Mutating a minibinder against a DUF1048 protein

The target is a DUF1048 domain-containing protein from Streptomycetaceae.

Target sequence: MSIQDIIEGKKQWRAHVARIKVLPPDYQIVYKEMQRYLFKVGPISLSDGSLLPGIVDFFEEGVAAGKGVLELIGTDVAAFCDDLVKDSPTYADVYQASISAEPGANEK

Starting binder sequence: SRSLLEALKEHADRFEQARLSPEQERSFLGFLRNAIYMFGEDGEDPEENAEVAALALEILRRMESSQ

A model of the two together, with the target as the first chain:
């Protein structure tokens, strides 16, 4: 990872945060809960740079439609996230595959 | 119930014990970078966020020094 990559990532992150900060408060609360949940799940798609901005795109559409956030995504935030990333392997899946291919890899 | 810090430790422990391909390693570096951004600059829960961002940065530095 280069210093240039870190600088570009920081600029993109700040722009992303700015989009969130102008959302209604209920959307901001749920976004934060979704971000925390997705971090814990660890889907590989989280690192490719399109997952979190895609959520904000969808939220902006909900705001434009005059919907509350739970009207948009339902009351089970974790279930919405699970469906969102259902086709992405997680880092736990990658680890499990690696130890299945390397019999000595789970050694202490 | 599981904290963000515990989740990051679990992800990192699994990564360090596995022999990952260069592509999988690059993906995990991206995950660590995202953690630093998510929790280090603009987080609203500074106590937990500071610990998560610090651990992510430490792991990232360790991985980069091994290249």
């Amino acid at each position: 990872m280069s210093i240039q990559d870190i600088i570009e990532g920081k600029k993109q992150w700040r722009a992303h945060v700015a989009r969130i900060k102008v959302l209604p408060p209920d959307y901001q609360i749920v976004y934060k809960e979704m971000q925390r949940y997705l971090f814990k799940v660890g889907p590989i798609s989280l690192s490719d740079g399109s997952l979190l901005p895609g959520i904000v795109d969808f939220f902006e559409e909900g705001v434009a439609a005059g919907k509350g956030v739970l009207e948009l995504i339902g009351t089970d935030v974790a279930a919405f996230c699970d469906d969102l990333v259902k086709d992405s392997p997680t880092y736990a899946d990658v680890y499990q595959a690696s130890i299945s291919a390397e019999p000595g890899a789970n050694e202490k | 119930s599981r904290s963000l810090l515990e989740a990051l430790k679990e992800h990192a422990d699994r990564f360090e014990q596995a022999r990952l391909s260069p592509e999988q390693e690059r993906s995990f570096l991206g995950f660590l970078r995202n953690a630093i951004y998510m929790f280090g600059e603009d987080g609203e829960d500074p106590e937990e966020n500071a610990e998560v961002a610090a651990l992510a940065l430490e792991i990232l530095r360790r991985m980069e020094s091994s290249q």

All structures and binding changes described here come from computational prediction, and none has been measured in the lab.

The first variant makes R33W in the binder's second helix, where Arg33 rests against target Met1. With R33W in place, predicted binding falls. The binder cannot be placed reliably on the target, so contacts offer no explanation. The starting sequence remains the working design, which is replaced only when a variant improves on it.

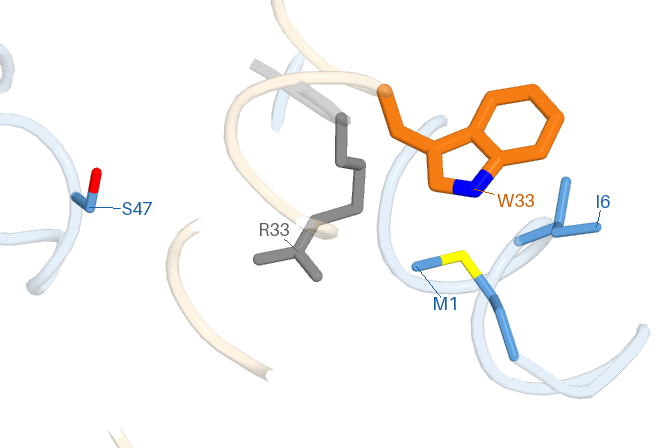
R33W near target Met1, Ile6 and Ser47, with the old side chain in gray, the new one in orange and target residues in blue. In every panel, a dashed line is a polar contact in that particular model; the text goes by what most predictions agree on, which may be fewer bonds.

In S27H/L29Q/M38F, the original Ser27 hydrogen-bonds to target Ser47 and Tyr91, Leu29 grazes target Met1, and Met38 lies against target Trp13, Gln35 and Leu46. With these mutations, the binder is expected to bind less avidly. Again no dependable complex emerges. The rings at 27 and 38 may be too bulky, but neither is tested alone.

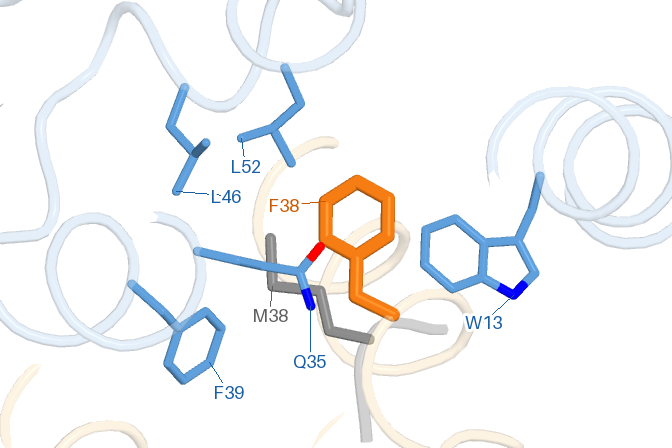
M38F among target Trp13, Gln35, Phe39, Leu46 and Leu52.

Q24A/G43E changes Gln24, which sits against target Val94, and loop residue Gly43, which brushes target Lys32. The predicted effect on binding is favorable, and both mutations enter the working design. Ala24 hardly reaches target Val94 and Glu43 has no lasting partner, but neighboring binder Glu44 gains a salt bridge to target Lys32. The benefit may therefore be indirect.

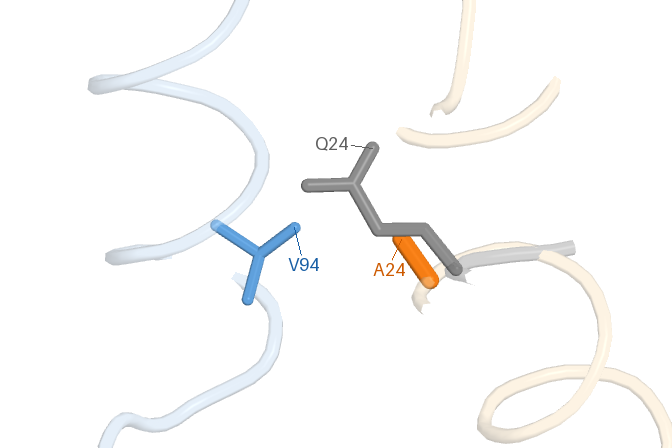
Q24A beside target Val94.

A35L/N49R replaces Ala35, which faces target Phe39 from the second helix, and Asn49, which skims target Arg36 from the third. The pair greatly reduces predicted affinity and is dropped. No reliable arrangement is found. Leucine may crowd target Phe39, or the new arginine may repel target Arg36.

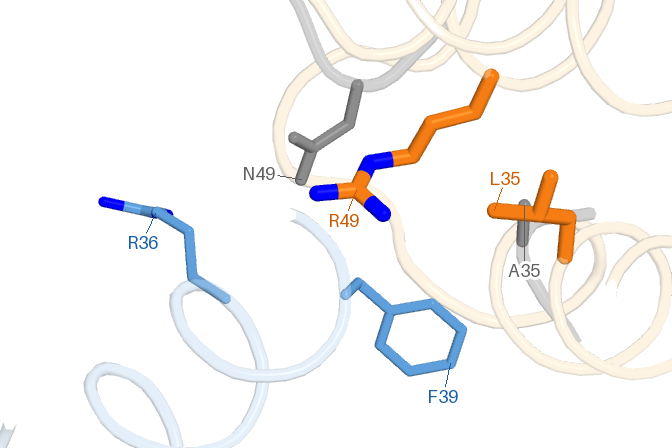
A35L/N49R beside target Arg36 and Phe39.

R14F/R19N/E64L alters Arg14, lying against target Ala92 and Tyr95, Arg19, just reaching target Ser98 and Glu102, and Glu64, touching target Met1. Following these mutations, the target is predicted to be bound better than by the working design, and all three are kept. Phe14 retains the old contacts and adds target Tyr91, while Asn19 and Leu64 have little or no contact. Binder His11 also gains target Gly42, and binder Tyr37 hydrogen-bonds to the backbone of target Lys10. An aromatic ring among tyrosines is a plausible source of the gain, though it is not isolated.

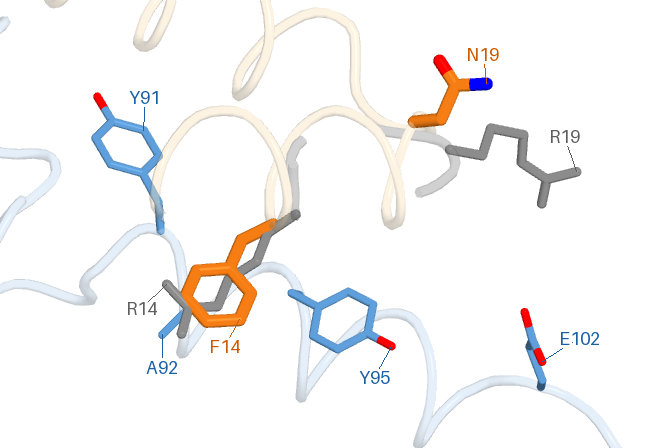
R14F/R19N with target Tyr91, Ala92, Tyr95 and Glu102.

F31Y adds a hydroxyl to Phe31, a second-helix residue nestled against target Phe39, Leu46 and Tyr91. The binder carrying F31Y outperforms the working design in predicted binding and replaces it. Tyr31 keeps that packing and hydrogen-bonds to the backbone of target Phe39, while its own backbone bonds to target Ser47. Binder His11 gives up its bond to the target Phe39 backbone and its contact with target Gly42, and binder Ser27 loses its bond to target Ser47. The hydroxyl probably helps by satisfying a backbone polar group without sacrificing the ring's fit.

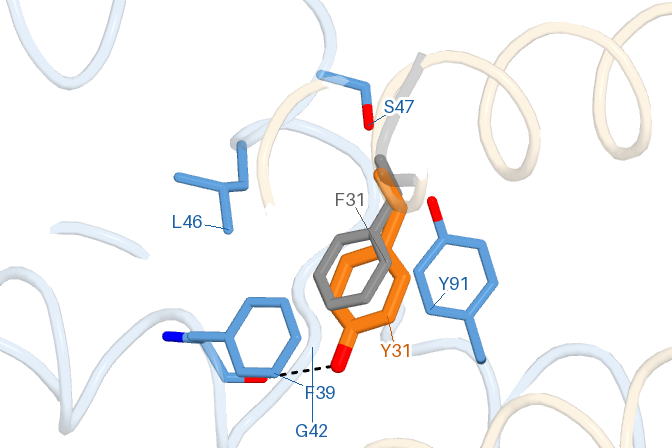
F31Y among target Phe39, Gly42, Leu46, Ser47 and Tyr91.

In L20F/N34M/D45E, loop residues Leu20 and Asp45 start in faint contact with target Val94 and Arg36 respectively, and Asn34 hydrogen-bonds to the backbone of target Leu46. With these mutations in place, computed binding rises, and all are carried forward. Phe20 covers target Tyr91 and Val94, Met34 lies against target Leu46, Ser47 and Leu52, and Glu45 forms a salt bridge with target Arg36. Nearby, binder Ser27 regains its bond to target Ser47, and binder Met38 leaves target Leu46. Each new side chain seems to reach a chemically suitable partner, but their contributions cannot be separated.

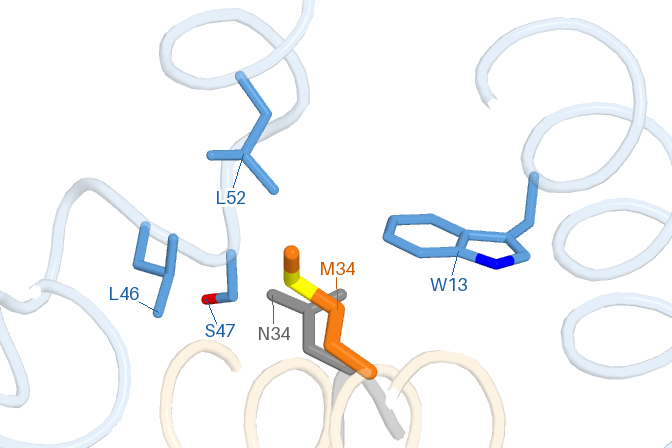
N34M among target Trp13, Leu46, Ser47 and Leu52.

A18G/A24Q/G40S changes Ala18, resting on target Tyr95, Ala24, now grazing target Tyr91, and Gly40, which has no regular target contact. With these mutations, the binder is expected to bind about as before, so the working design stays. Gly18 largely loses target Tyr95, as does the hydrogen bond from binder Gln17, while Gln24 recovers target Val94 and Ser40 finds no partner. Small gains and losses may cancel.

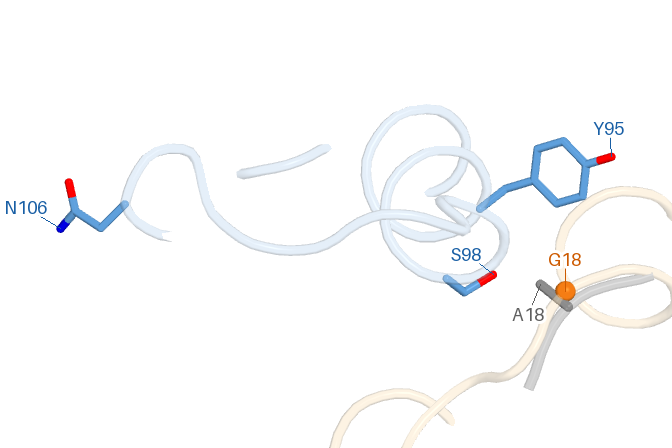
A18G near target Tyr95, Ser98 and Asn106.

G40S/E48A/I59L involves loop residue Gly40 and third-helix residues Glu48 and Ile59, none in sustained contact with the target in the working design. The computed effect on binding is strongly unfavorable, and the variant is set aside. The new residues also stay clear of the target. Binder Val52 loses target Phe39 while binder Met38 gains it, which hardly explains so large a drop. A change in the binder's own packing is one possibility.

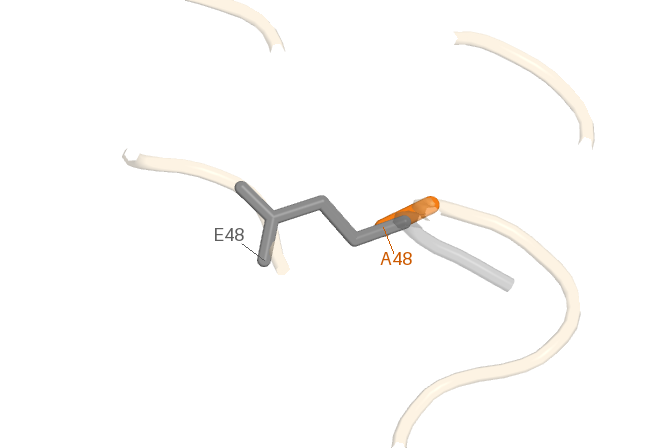
E48A, with no target residue near enough to be drawn.

L4V/F20Y/F28Y changes Leu4, set against target Arg36, Phe39 and Lys40, Phe20, against target Tyr91 and Val94, and Phe28, also against target Tyr91. These substitutions sharply reduce modelled affinity and are rejected. Val4 keeps the same partners, but Tyr20 only skims target Tyr95 and Ser98, and Tyr28 shifts to target Tyr95. Binder His11 loses its hydrogen bond to the backbone of target Lys40. The patch around target Tyr91 may accommodate these added hydroxyls poorly.

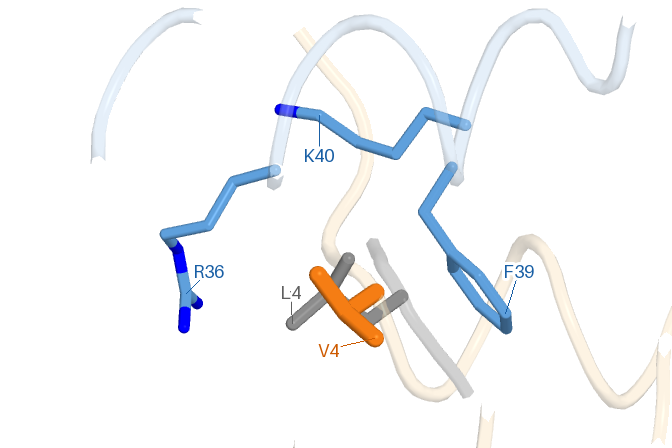
L4V beside target Arg36, Phe39 and Lys40.

In L29V/D42S/V52T, Leu29 lightly touches target Met1, Asp42 has no stable partner, and Val52 reaches target Phe39 from the third helix. Following these mutations, the target is predicted to be bound less well, so they are not kept. Contacts at 29 and 42 are unchanged, but Thr52 no longer holds target Phe39. Replacing a methyl with a hydroxyl beside that ring may weaken hydrophobic packing.

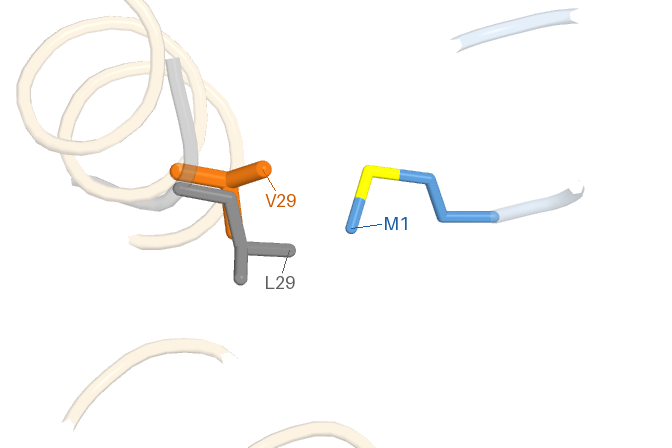
L29V near target Met1.

R2W/Q17K/R33K alters Arg2, hydrogen-bonded to target Lys40, Gln17, hydrogen-bonded to target Tyr95, and Arg33, lying along target Met1 and Ile6. The binder carrying them underperforms the working design in predicted binding. Trp2 still touches target Lys40 but loses the side-chain bond to its backbone. Lys17 meets target Tyr95 without a hydrogen bond, and Lys33 keeps only target Met1. Any of these losses could contribute.

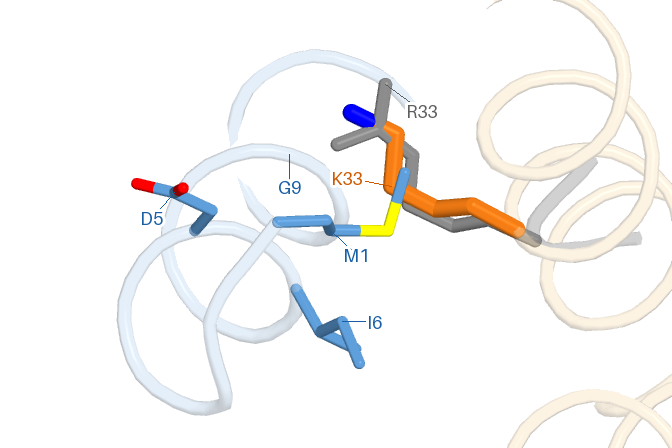
R33K near target Met1, Asp5, Ile6 and Gly9.

A7R/G30D/E44D changes Ala7, tucked against target Lys40, Gly30, brushing target Met1 and Ser47, and Glu44, paired with target Lys32. With these in place, predicted binding falls steeply, and the working design stands. Asp44 keeps the salt bridge and Asp30 touches target Met1. Arg7 hydrogen-bonds to the backbone of target Lys40, but binder Arg2 and His11 lose their bonds to that backbone. The long side chain may displace its neighbors.

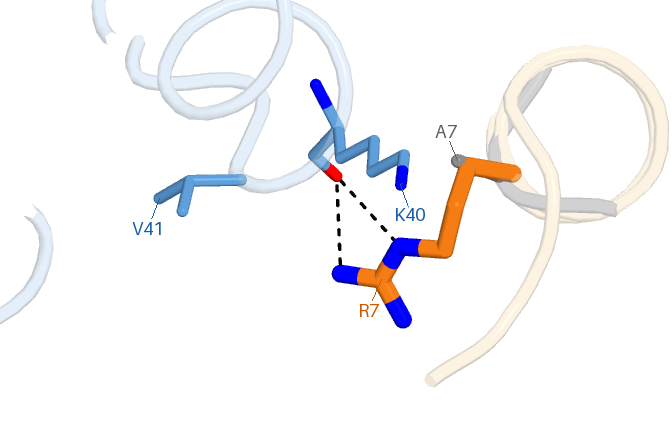
A7R beside target Lys40 and Val41.

L4K/F20K puts lysine in place of Leu4, on target Arg36, Phe39 and Lys40, and of Phe20, on target Tyr91 and Val94. With this pair, the binder is expected to bind far less avidly. Lys4 sits close to the like charge of target Arg36, and Lys20 makes no lasting contact. Binder Leu8 loses target Phe39, and binder Arg2 and His11 again lose the target Lys40 backbone. Both repulsion and lost hydrophobic contact are plausible causes.

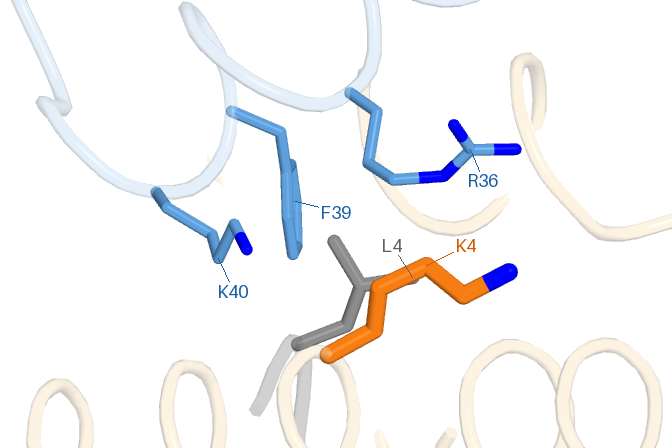
L4K beside target Arg36, Phe39 and Lys40.

Y31S changes Tyr31, which lies against target Phe39, Leu46 and Tyr91 and bonds to the target Phe39 backbone. The predicted effect on binding is strongly unfavorable, so tyrosine stays. There is no trustworthy complex to inspect. Serine keeps a hydroxyl, but it presumably can neither fill the ring's space nor reach the same backbone group.

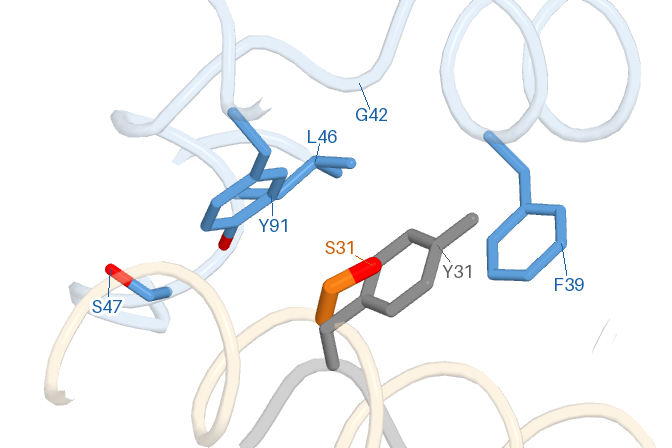
Y31S among target Phe39, Gly42, Leu46, Ser47 and Tyr91.

L8V/H11E/Y31F changes that same Tyr31 along with Leu8, which touches target Phe39, and His11, which contacts target Tyr91 and bonds to the target Lys40 backbone. The substitutions greatly reduce computed affinity and are discarded. The binder's placement is too uncertain to show contacts. Y31F undoes an earlier gain and probably contributes, but a shorter residue at 8 or a negative charge at 11 could also matter.

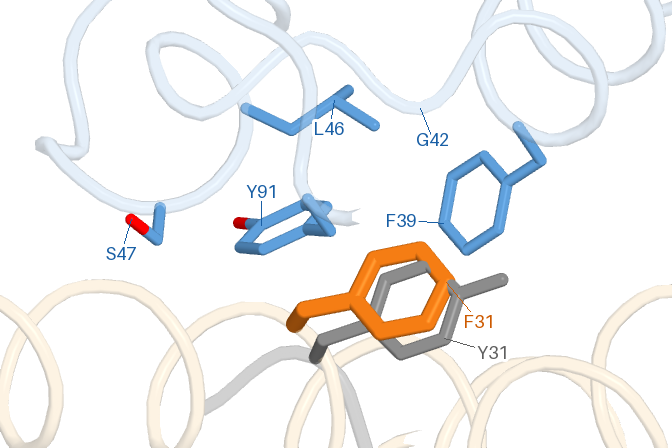
Y31F among target Phe39, Gly42, Leu46, Ser47 and Tyr91.

A7K/A18T replaces Ala7, against target Lys40, and Ala18, against target Tyr95. Following these mutations, the target is predicted to be bound far worse than by the working design. Lys7 still touches target Lys40, and Thr18 moves to target Ile99. Binder Arg2 and His11 lose the target Lys40 backbone, and binder Leu8 loses target Phe39. The resemblance to the variant containing A7R suggests that a long, positive side chain at 7 unseats the first helix.

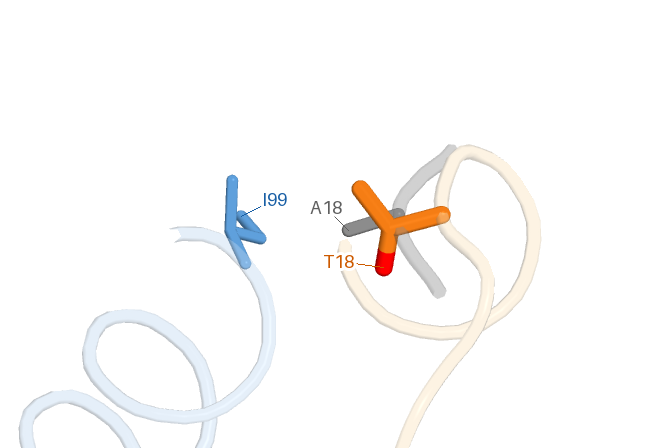
A18T near target Ile99, with the old binder laid onto the new pose.

F20I changes only Phe20, the loop residue covering target Tyr91 and Val94. The binder carrying F20I falls short of the working design in predicted binding. Ile20 keeps target Val94 but loses target Tyr91, which binder Phe15 now touches. Hydrophobicity alone seems insufficient here, and the flat phenyl ring probably spans the two target residues better.

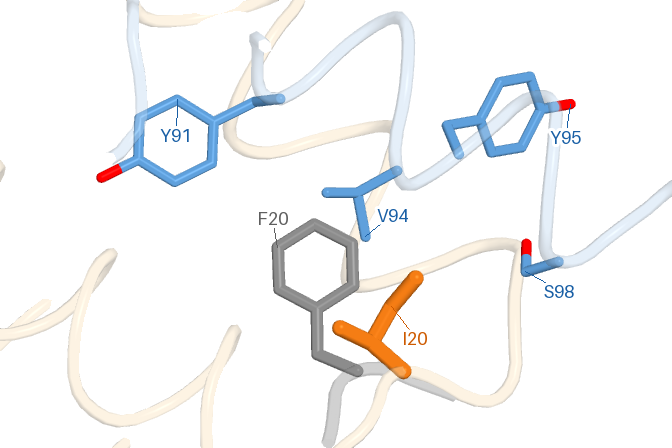
F20I near target Tyr91, Val94, Tyr95 and Ser98.

The best design overall carries R14F/R19N/L20F/Q24A/F31Y/N34M/G43E/D45E/E64L. Its predicted binding is far better than that of the starting binder, and its interface is modelled with confidence.

Final binder sequence: SRSLLEALKEHADFFEQANFSPEAERSFLGYLRMAIYMFGEDEEEPEENAEVAALALEILRRMLSSQ

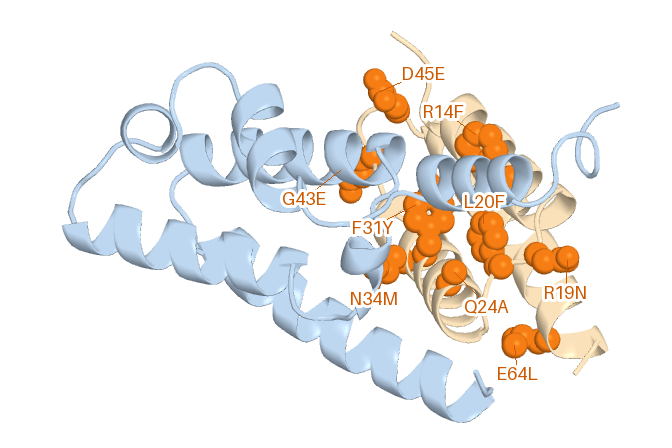
The whole final complex, with the target in pale blue, the binder in pale orange and side chains that differ from the start as orange spheres.

The predictions favor a binder that covers target Phe39, Leu46 and Tyr91 with hydrophobic side chains and hydrogen-bonds to the nearby backbone. The clearest preferences, each shown by single mutations, are tyrosine at binder position 31, supplying both ring and hydroxyl, and phenylalanine over isoleucine at 20. Arginine is likewise preferred to tryptophan at 33. Combined mutations support, less directly, phenylalanine at 14 against target Tyr91 and Tyr95, methionine at 34 against target Leu46 and Leu52, and glutamates at 44 and 45 opposite target Lys32 and Arg36.

The predictions also favor keeping binder Leu4, Leu8, Ala35 and Val52 around target Phe39, binder Ser27 and Phe28 at target Tyr91, and binder Met38 at target Trp13. A small residue at 7 appears to let binder Arg2 and His11 reach the target Lys40 backbone. The changes to avoid, mostly inferred from combined mutations, are positive charge at 4 or 7, extra bulk at 27, 35 or 38, added polarity at 20, 28 or 52, and loss of the ring at 31.